Target, the protein Abitram from Trichoplax: MQRYLQFVDRYFTPLYQLNVKGKALEDHLILQHSNRICIVAVAPSHAMFQCRRKITNVDFQVTSKLNRLDNKVSGKRKRGAQMVNETSPLCHITCDDGSKYTISSCVKGKLIEINELLIENPDLLAEKPCTEGFIAVILPRKVNRDKNGDDPILGDGFLSKESYCKAIADRVSD

Starting design, a 65-residue minibinder: SVEELFDKLHDQAPDKIDLIFQLYVLYGRYKENPEKASKIINFLKSQIENGVSEEALIKFIKEMR

The site on the target has a hydrophobic core with a charged rim. Phe7, Val8 and Tyr11 come from a helix, Phe12 and Phe134 from loops, and His33, Ile37, Ile39 and Val137 from strands. Around them lie Arg10, Lys78, Glu113 and Glu132. The starting binder meets this surface mainly with two helices. Its first helix brings Glu3, Phe6, Asp7 and His10 to the target's Phe7, Arg10 and Tyr11, while its second lays Ile17, Ile20, Phe21 and Tyr24 across the core.

All structures and outcomes described here come from computed predictions, and no affinity has been measured. Each step alters the working design, the best one found up to that point, and is judged against it.

The first step is Ile20Asn, in the binder's second helix, where the isoleucine rests against the target's His33. The change is worth a look, because it is predicted to impair binding. The variant has no reliable bound position, so its contacts cannot be read. Asparagine is close to isoleucine in size, but its amide needs hydrogen-bond partners and is probably a poor substitute on a hydrophobic face. Ile20 stays.

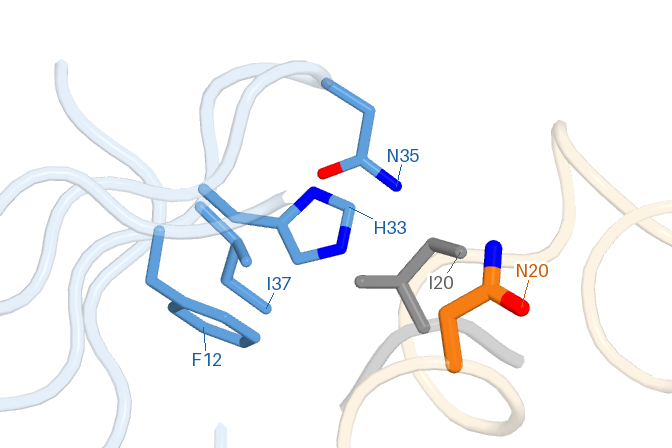
Ile20Asn near the target's Phe12, His33, Asn35 and Ile37, with the old side chain in gray, the new one in orange and target residues in blue. Only one of the repeated predictions is pictured each time, with dashes for its possible hydrogen bonds; the text goes by what most predictions agree on, which may be fewer bonds.

One turn along the helix comes Tyr24Val. The tyrosine lies against the target's Val8, Phe12, Leu31, Ile39, Thr131 and Phe134, and hydrogen-bonds to the backbone of Cys130 and Thr131. The variant's predicted binding falls short of the working design's. Again the model finds no convincing placement. Valine has neither the reach of the ring nor its hydroxyl, so it probably gives up both packing and polar anchoring. The tyrosine is retained.

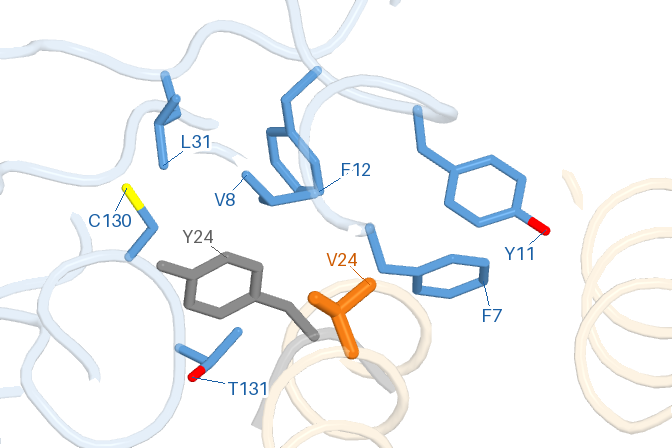
Tyr24Val among the target's Phe7, Val8, Phe12, Leu31, Cys130 and Thr131.

Glu32Pro alters a binder loop residue that has no lasting contact with the target. With this change, the binder is expected to bind far less strongly. No dependable complex emerges, and there is no direct contact whose loss would explain it. Proline restricts the backbone and removes an amide hydrogen, so it may disturb the turn that follows the second helix. The change is dropped.

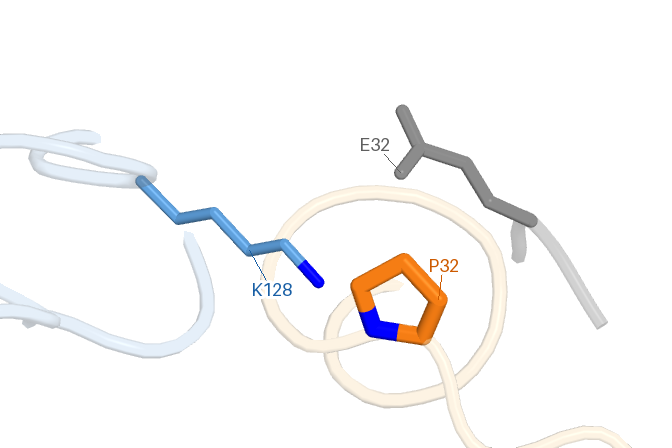
Glu32Pro near the target's Lys128, with the variant laid onto the earlier design's pose.

Asp15Glu lengthens an acidic side chain in the loop between the binder's first two helices, where the aspartate only grazes the target's Asn35. The change boosts predicted affinity. Glutamate makes the same marginal contact, and the binder's Lys16 now comes close to the target's Lys76, a pairing of like charges that should not help. The contacts therefore leave the gain unexplained. Glu15 enters the working design.

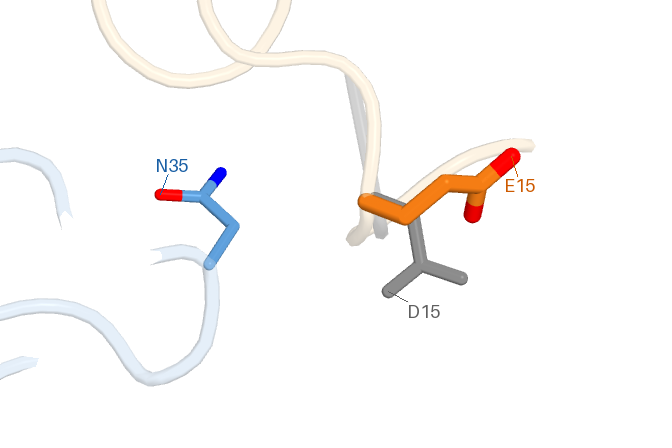
Asp15Glu beside the target's Asn35.

Next is Leu23Ile, in the second helix, where the leucine leans on the target's Phe7. This exchange of isomers merits attention, because it greatly improves predicted binding. Ile23 itself has no stable contact with the target, but the whole binder shifts. Its Ile17 leaves the target's Leu139 and gains Phe7, Phe12 and His33. The binder's Glu3 loses touch with the target's Gln6, and the two lysines from the previous step move apart. The benefit seems indirect: branching closer to the backbone may favor a seating that puts Ile17 deeper in the hydrophobic core. Ile23 is carried forward.

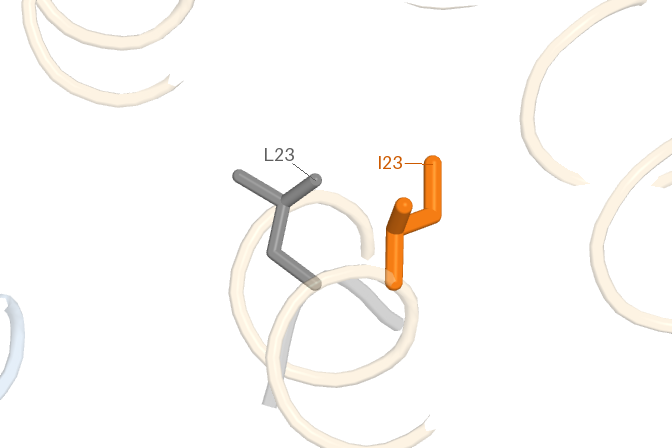
Leu23Ile, with the old binder laid onto the new pose and no target residue near enough to be drawn.

Lys16Leu/Gln22Leu/Gly28Gln makes three changes at once. The binder's Lys16, in the loop, has no persistent partner. In the second helix, Gln22 lies against the target's Glu113, and Gly28 just brushes Lys128 and Glu132. In the predictions, this variant outperforms the working design. Leu16 still has no steady partner, Leu22 adds the target's Phe134 to its contact with Glu113, and Gln28 settles against Glu132. The binder's Tyr24 and Val25 also pick up the target's Thr131, and its Glu3 gains a backbone hydrogen bond to Arg10. Wider packing and the replacement of a flexible glycine within a helix could both contribute, but the credit belongs to the set. All three changes are kept.

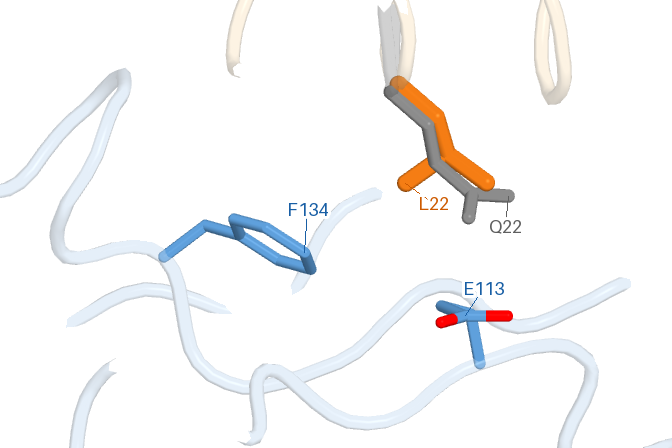
Gln22Leu beside the target's Glu113 and Phe134.

In the first helix, Phe6Met replaces a ring that sits against the target's Phe7. So changed, the binder is predicted to bind about as strongly as before. Methionine keeps the same contact, which suggests that a flexible hydrophobic chain can serve here as well as an aromatic ring. With nothing gained, Phe6 remains.

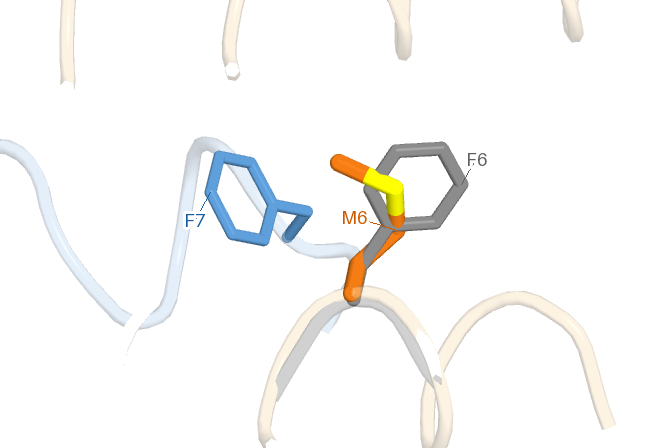
Phe6Met against the target's Phe7.

His10Tyr follows in the same helix. The histidine nestles among the target's Phe7, Tyr11 and His33 and forms a hydrogen bond with His33. The change compromises predicted affinity. Tyrosine preserves the hydrogen bond and the packing with Tyr11 and His33, but loses Phe7. The smaller imidazole probably fits this junction in a way the longer phenol cannot, and His10 is retained.

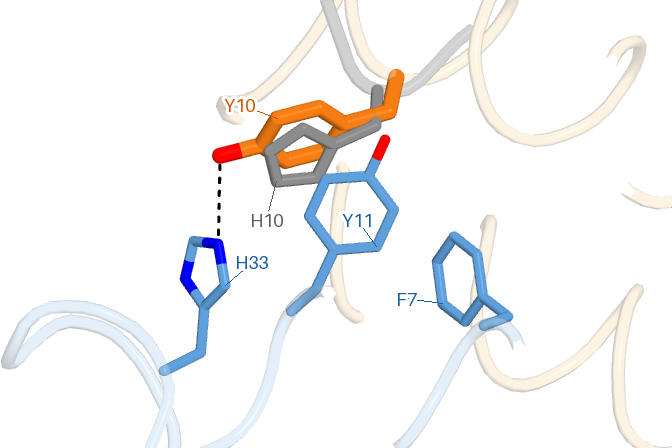
His10Tyr among the target's Phe7, Tyr11 and His33.

His10Glu/Ile17Leu/Phe21Tyr changes that histidine along with two residues of the second helix. The binder's Ile17 touches the target's Phe7, Phe12, His33 and Ile37, while its Phe21 touches Val8, Ile39, Phe134 and Val137. The combination is instructive, because it severely impairs predicted binding. The model cannot place the variant with any certainty. A charge beside aromatic rings, a differently branched side chain and a hydroxyl in a nonpolar pocket are all plausible costs, and this step cannot separate them. None is adopted.

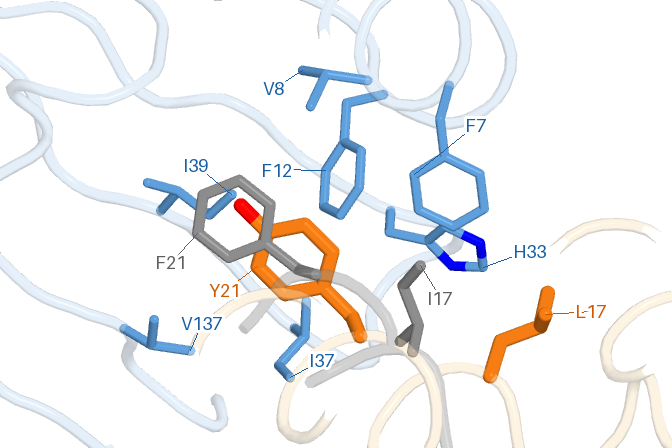
Phe21Tyr and Ile17Leu near the target's Phe7, Val8, Phe12, His33, Ile37, Ile39 and Val137.

Glu3Ile lies near the start of the first helix. The glutamate forms a salt bridge with the target's Arg10 and a hydrogen bond to the backbone of Phe7, and its own backbone bonds to Arg10. The variant's computed binding is weaker than the working design's. Isoleucine rests on Phe7 and Arg10 without those polar links, and farther away the binder's Tyr24 and Val25 lose the target's Thr131. Nonpolar contact apparently cannot replace a well-placed carboxylate at this edge. Glu3 stays.

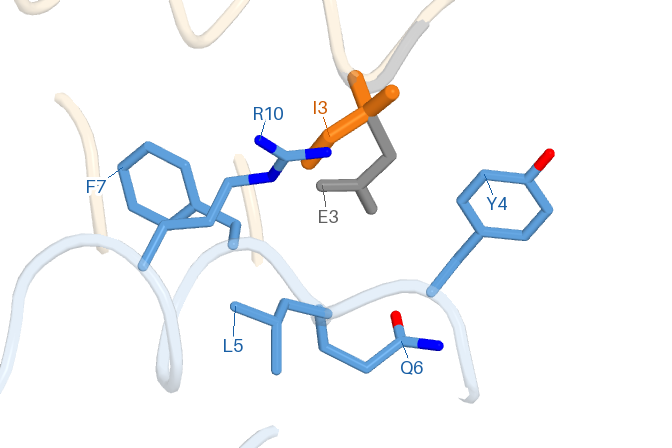
Glu3Ile near the target's Gln6, Phe7 and Arg10.

Ile20Tyr returns to a position that, since the binder shifted, lies against the target's Phe7. With tyrosine there, the binder is expected to bind less strongly. The ring still meets Phe7, and new contacts appear from the binder's Asp7 and Ile17 to the target's Tyr11, and from its Phe21 to Phe7. However, the binder's Glu3 loses its salt bridge and both hydrogen bonds. The extra bulk may nudge the first helix out of place. Taken with the asparagine result, this suggests a preference for a nonpolar side chain of moderate size, and Ile20 is kept.

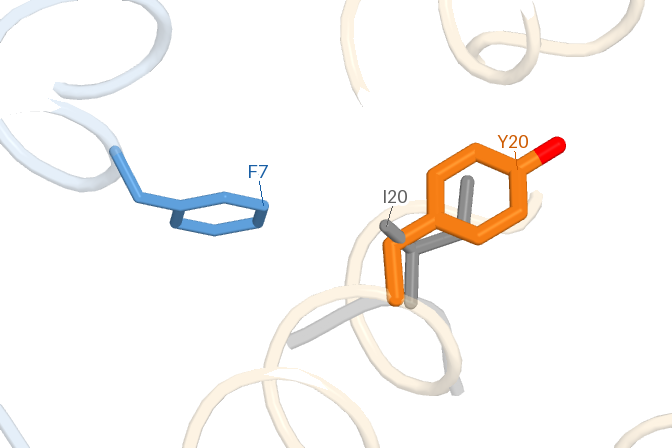
Ile20Tyr against the target's Phe7.

Asp11Leu changes a first-helix residue that makes only glancing contact with the target's Tyr11. The change leaves predicted affinity about where it was. Leucine finds no steady partner, so the position probably lies too far out for added hydrophobicity to count. The working design keeps Asp11.

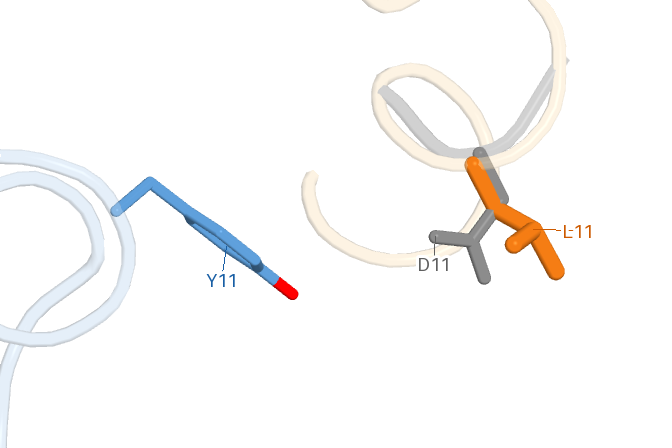
Asp11Leu near the target's Tyr11.

Glu15Asp/Ile20Val/Phe21Leu shortens three binder side chains. Glu15 skims the target's Asn35, Ile20 touches Phe7, and Phe21 sits among Val8, Ile39, Phe134 and Val137. The set deserves a look, because it sharply weakens predicted binding. Asp15 and Val20 keep their predecessors' contacts, while Leu21 trades Val8 and Phe134 for Phe12 and Ile37. The binder's Leu22 gains the target's Ile112, and salt bridges form from its Arg29 to Glu113 and from its Lys31 to Glu132. Yet its Tyr24 and Val25 lose Thr131, and its Glu3 loses the backbone bond to Arg10. New salt bridges at the rim seem unable to offset a less well filled core, although the step also undoes an earlier gain at position 15 and no single cause can be assigned. The set is discarded.

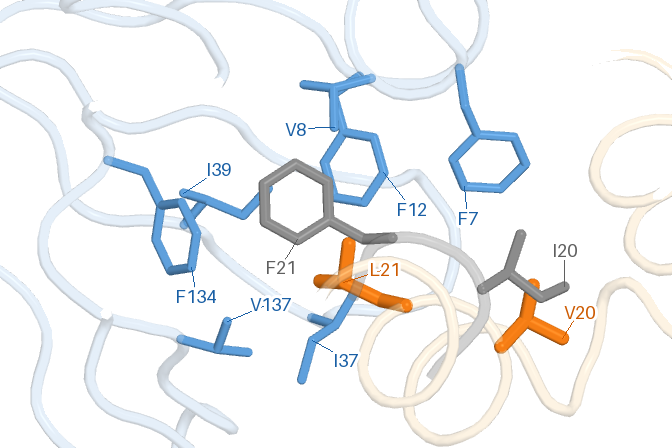
Phe21Leu and Ile20Val near the target's Phe7, Val8, Phe12, Ile37, Ile39, Phe134 and Val137.

Ile17His/Tyr24His/Arg29Glu spans the second helix. Ile17 occupies its pocket between the target's Phe7, Phe12, His33 and Ile37, and Tyr24 now meets Phe7, Val8 and Thr131. Arg29 hydrogen-bonds to the target's Asn121 and lies along Glu132. This variant's predicted binding falls far below that of the working design. It has no trustworthy bound arrangement. The changes would bring polar rings into the core and an acid next to Glu132, any of which might be responsible. The working design is unchanged.

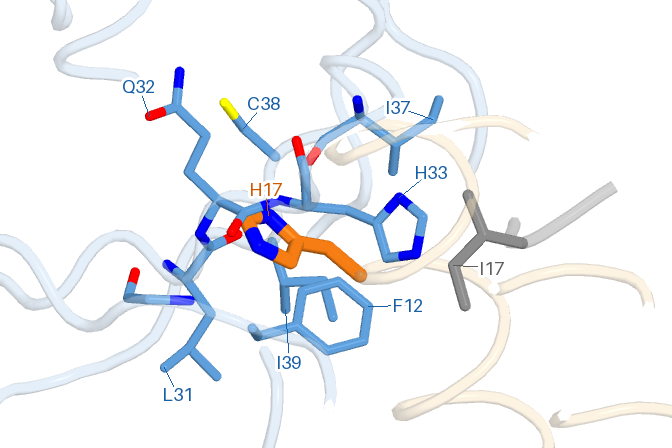
Ile17His near the target's Phe12, Leu31, His33, Ile37 and Ile39, with the variant laid onto the earlier design's pose.

Asp18Glu extends a second-helix residue that touches the target's Ile37 and forms a salt bridge with Lys78. After this change, the binder is expected to bind about as strongly. Glutamate reproduces both contacts, probably because the long, flexible lysine can meet a carboxylate at either distance. Asp18 is left in place.

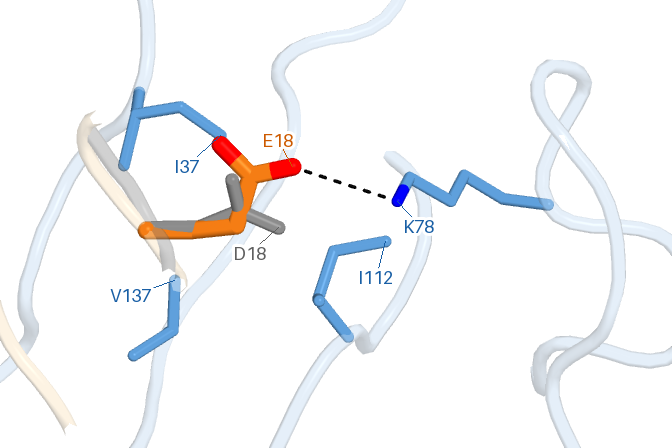
Asp18Glu among the target's Ile37, Lys78, Ile112 and Val137.

Ile17Thr/Ile20Gly/Glu54Gln combines the two isoleucines that share the target's Phe7 with a residue in the binder's fourth helix, where Glu54 barely reaches the target's Lys76 and Lys78. Together the changes greatly compromise predicted affinity. No credible pose is found. Threonine adds polarity, and glycine removes a side chain while loosening the helix, so damage to the core is a likely explanation. The lost charge at position 54 cannot be ruled out as a contributor. All three are set aside.

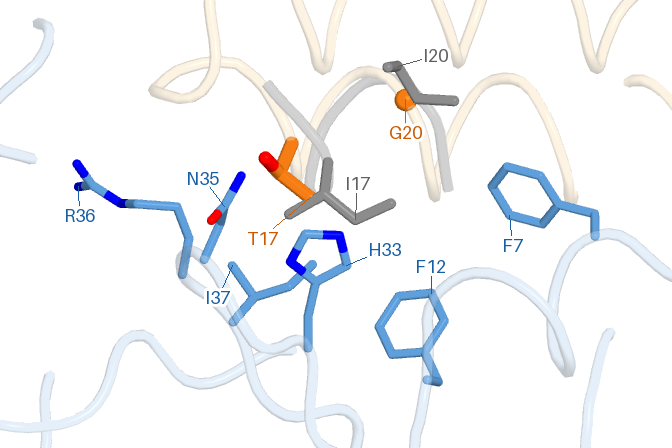
Ile17Thr and Ile20Gly near the target's Phe7, Phe12, His33, Asn35 and Ile37.

Gln28Ile sits toward the end of the second helix, where the glutamine lies against the target's Glu132. The change is worth examining, because it reduces predicted binding. Isoleucine makes only fleeting contact with Lys128, Thr131 and Glu132. The binder's Phe21 gains the target's Phe12, but its Asp18 loses Ile37 and its Glu3 loses the backbone bond to Arg10. A longer, polar side chain probably suits this charged rim better than a branched hydrophobic one, and Gln28 stays.

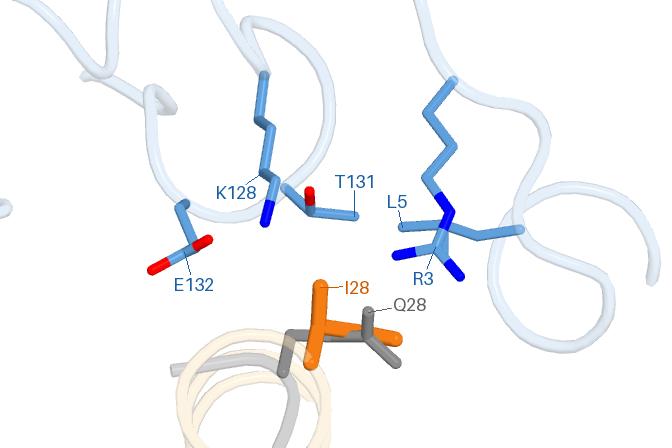
Gln28Ile near the target's Lys128, Thr131 and Glu132.

The best design overall carries Asp15Glu/Lys16Leu/Gln22Leu/Leu23Ile/Gly28Gln. It is predicted to bind far better than the starting design, and its interface is modelled with confidence.

Its sequence is: SVEELFDKLHDQAPELIDLIFLIYVLYQRYKENPEKASKIINFLKSQIENGVSEEALIKFIKEMR

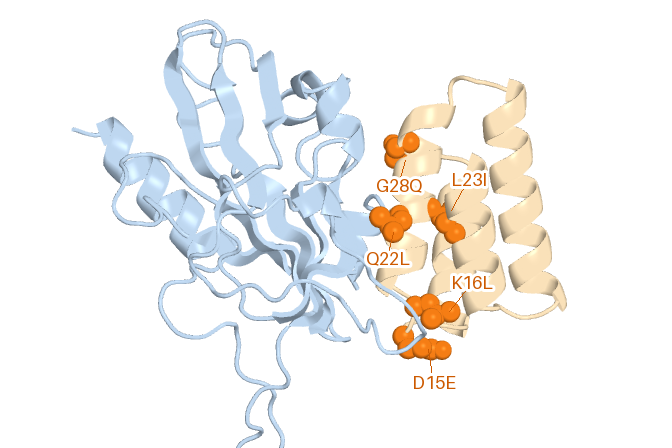
The final complex, with the target in pale blue, the binder in pale orange and the side chains that differ from the start as orange spheres.

Against this target, the predictions favor a hydrophobic second helix held between polar contacts. The binder's Ile17 and Ile20 cover the target's Phe7 and its neighbors, Phe21 fills the pocket of Val8, Ile39, Phe134 and Val137, and Tyr24 reaches from Phe7 and Val8 to Thr131. Position 20 does best with a medium-sized nonpolar side chain and position 24 with a large aromatic one. The case for Ile17 and Phe21 is less direct, since they are only changed in combinations. Isoleucine is strongly favored over leucine at position 23, apparently for the way it seats the binder.

Around that core, the predictions favor an acid at binder position 3 for the target's Arg10, supported by Asp7, and histidine at 10 beside the target's Phe7, Tyr11 and His33. Glutamate is preferred at 15, and Leu16, Leu22 and Gln28 are favored as a group. There is latitude for either acid at 18 opposite the target's Lys78, for methionine at 6 and for leucine at 11. The changes to avoid are polar or undersized side chains in the core, tyrosine at 10 or 20, isoleucine in place of the polar residues at 3 and 28, and proline at 32.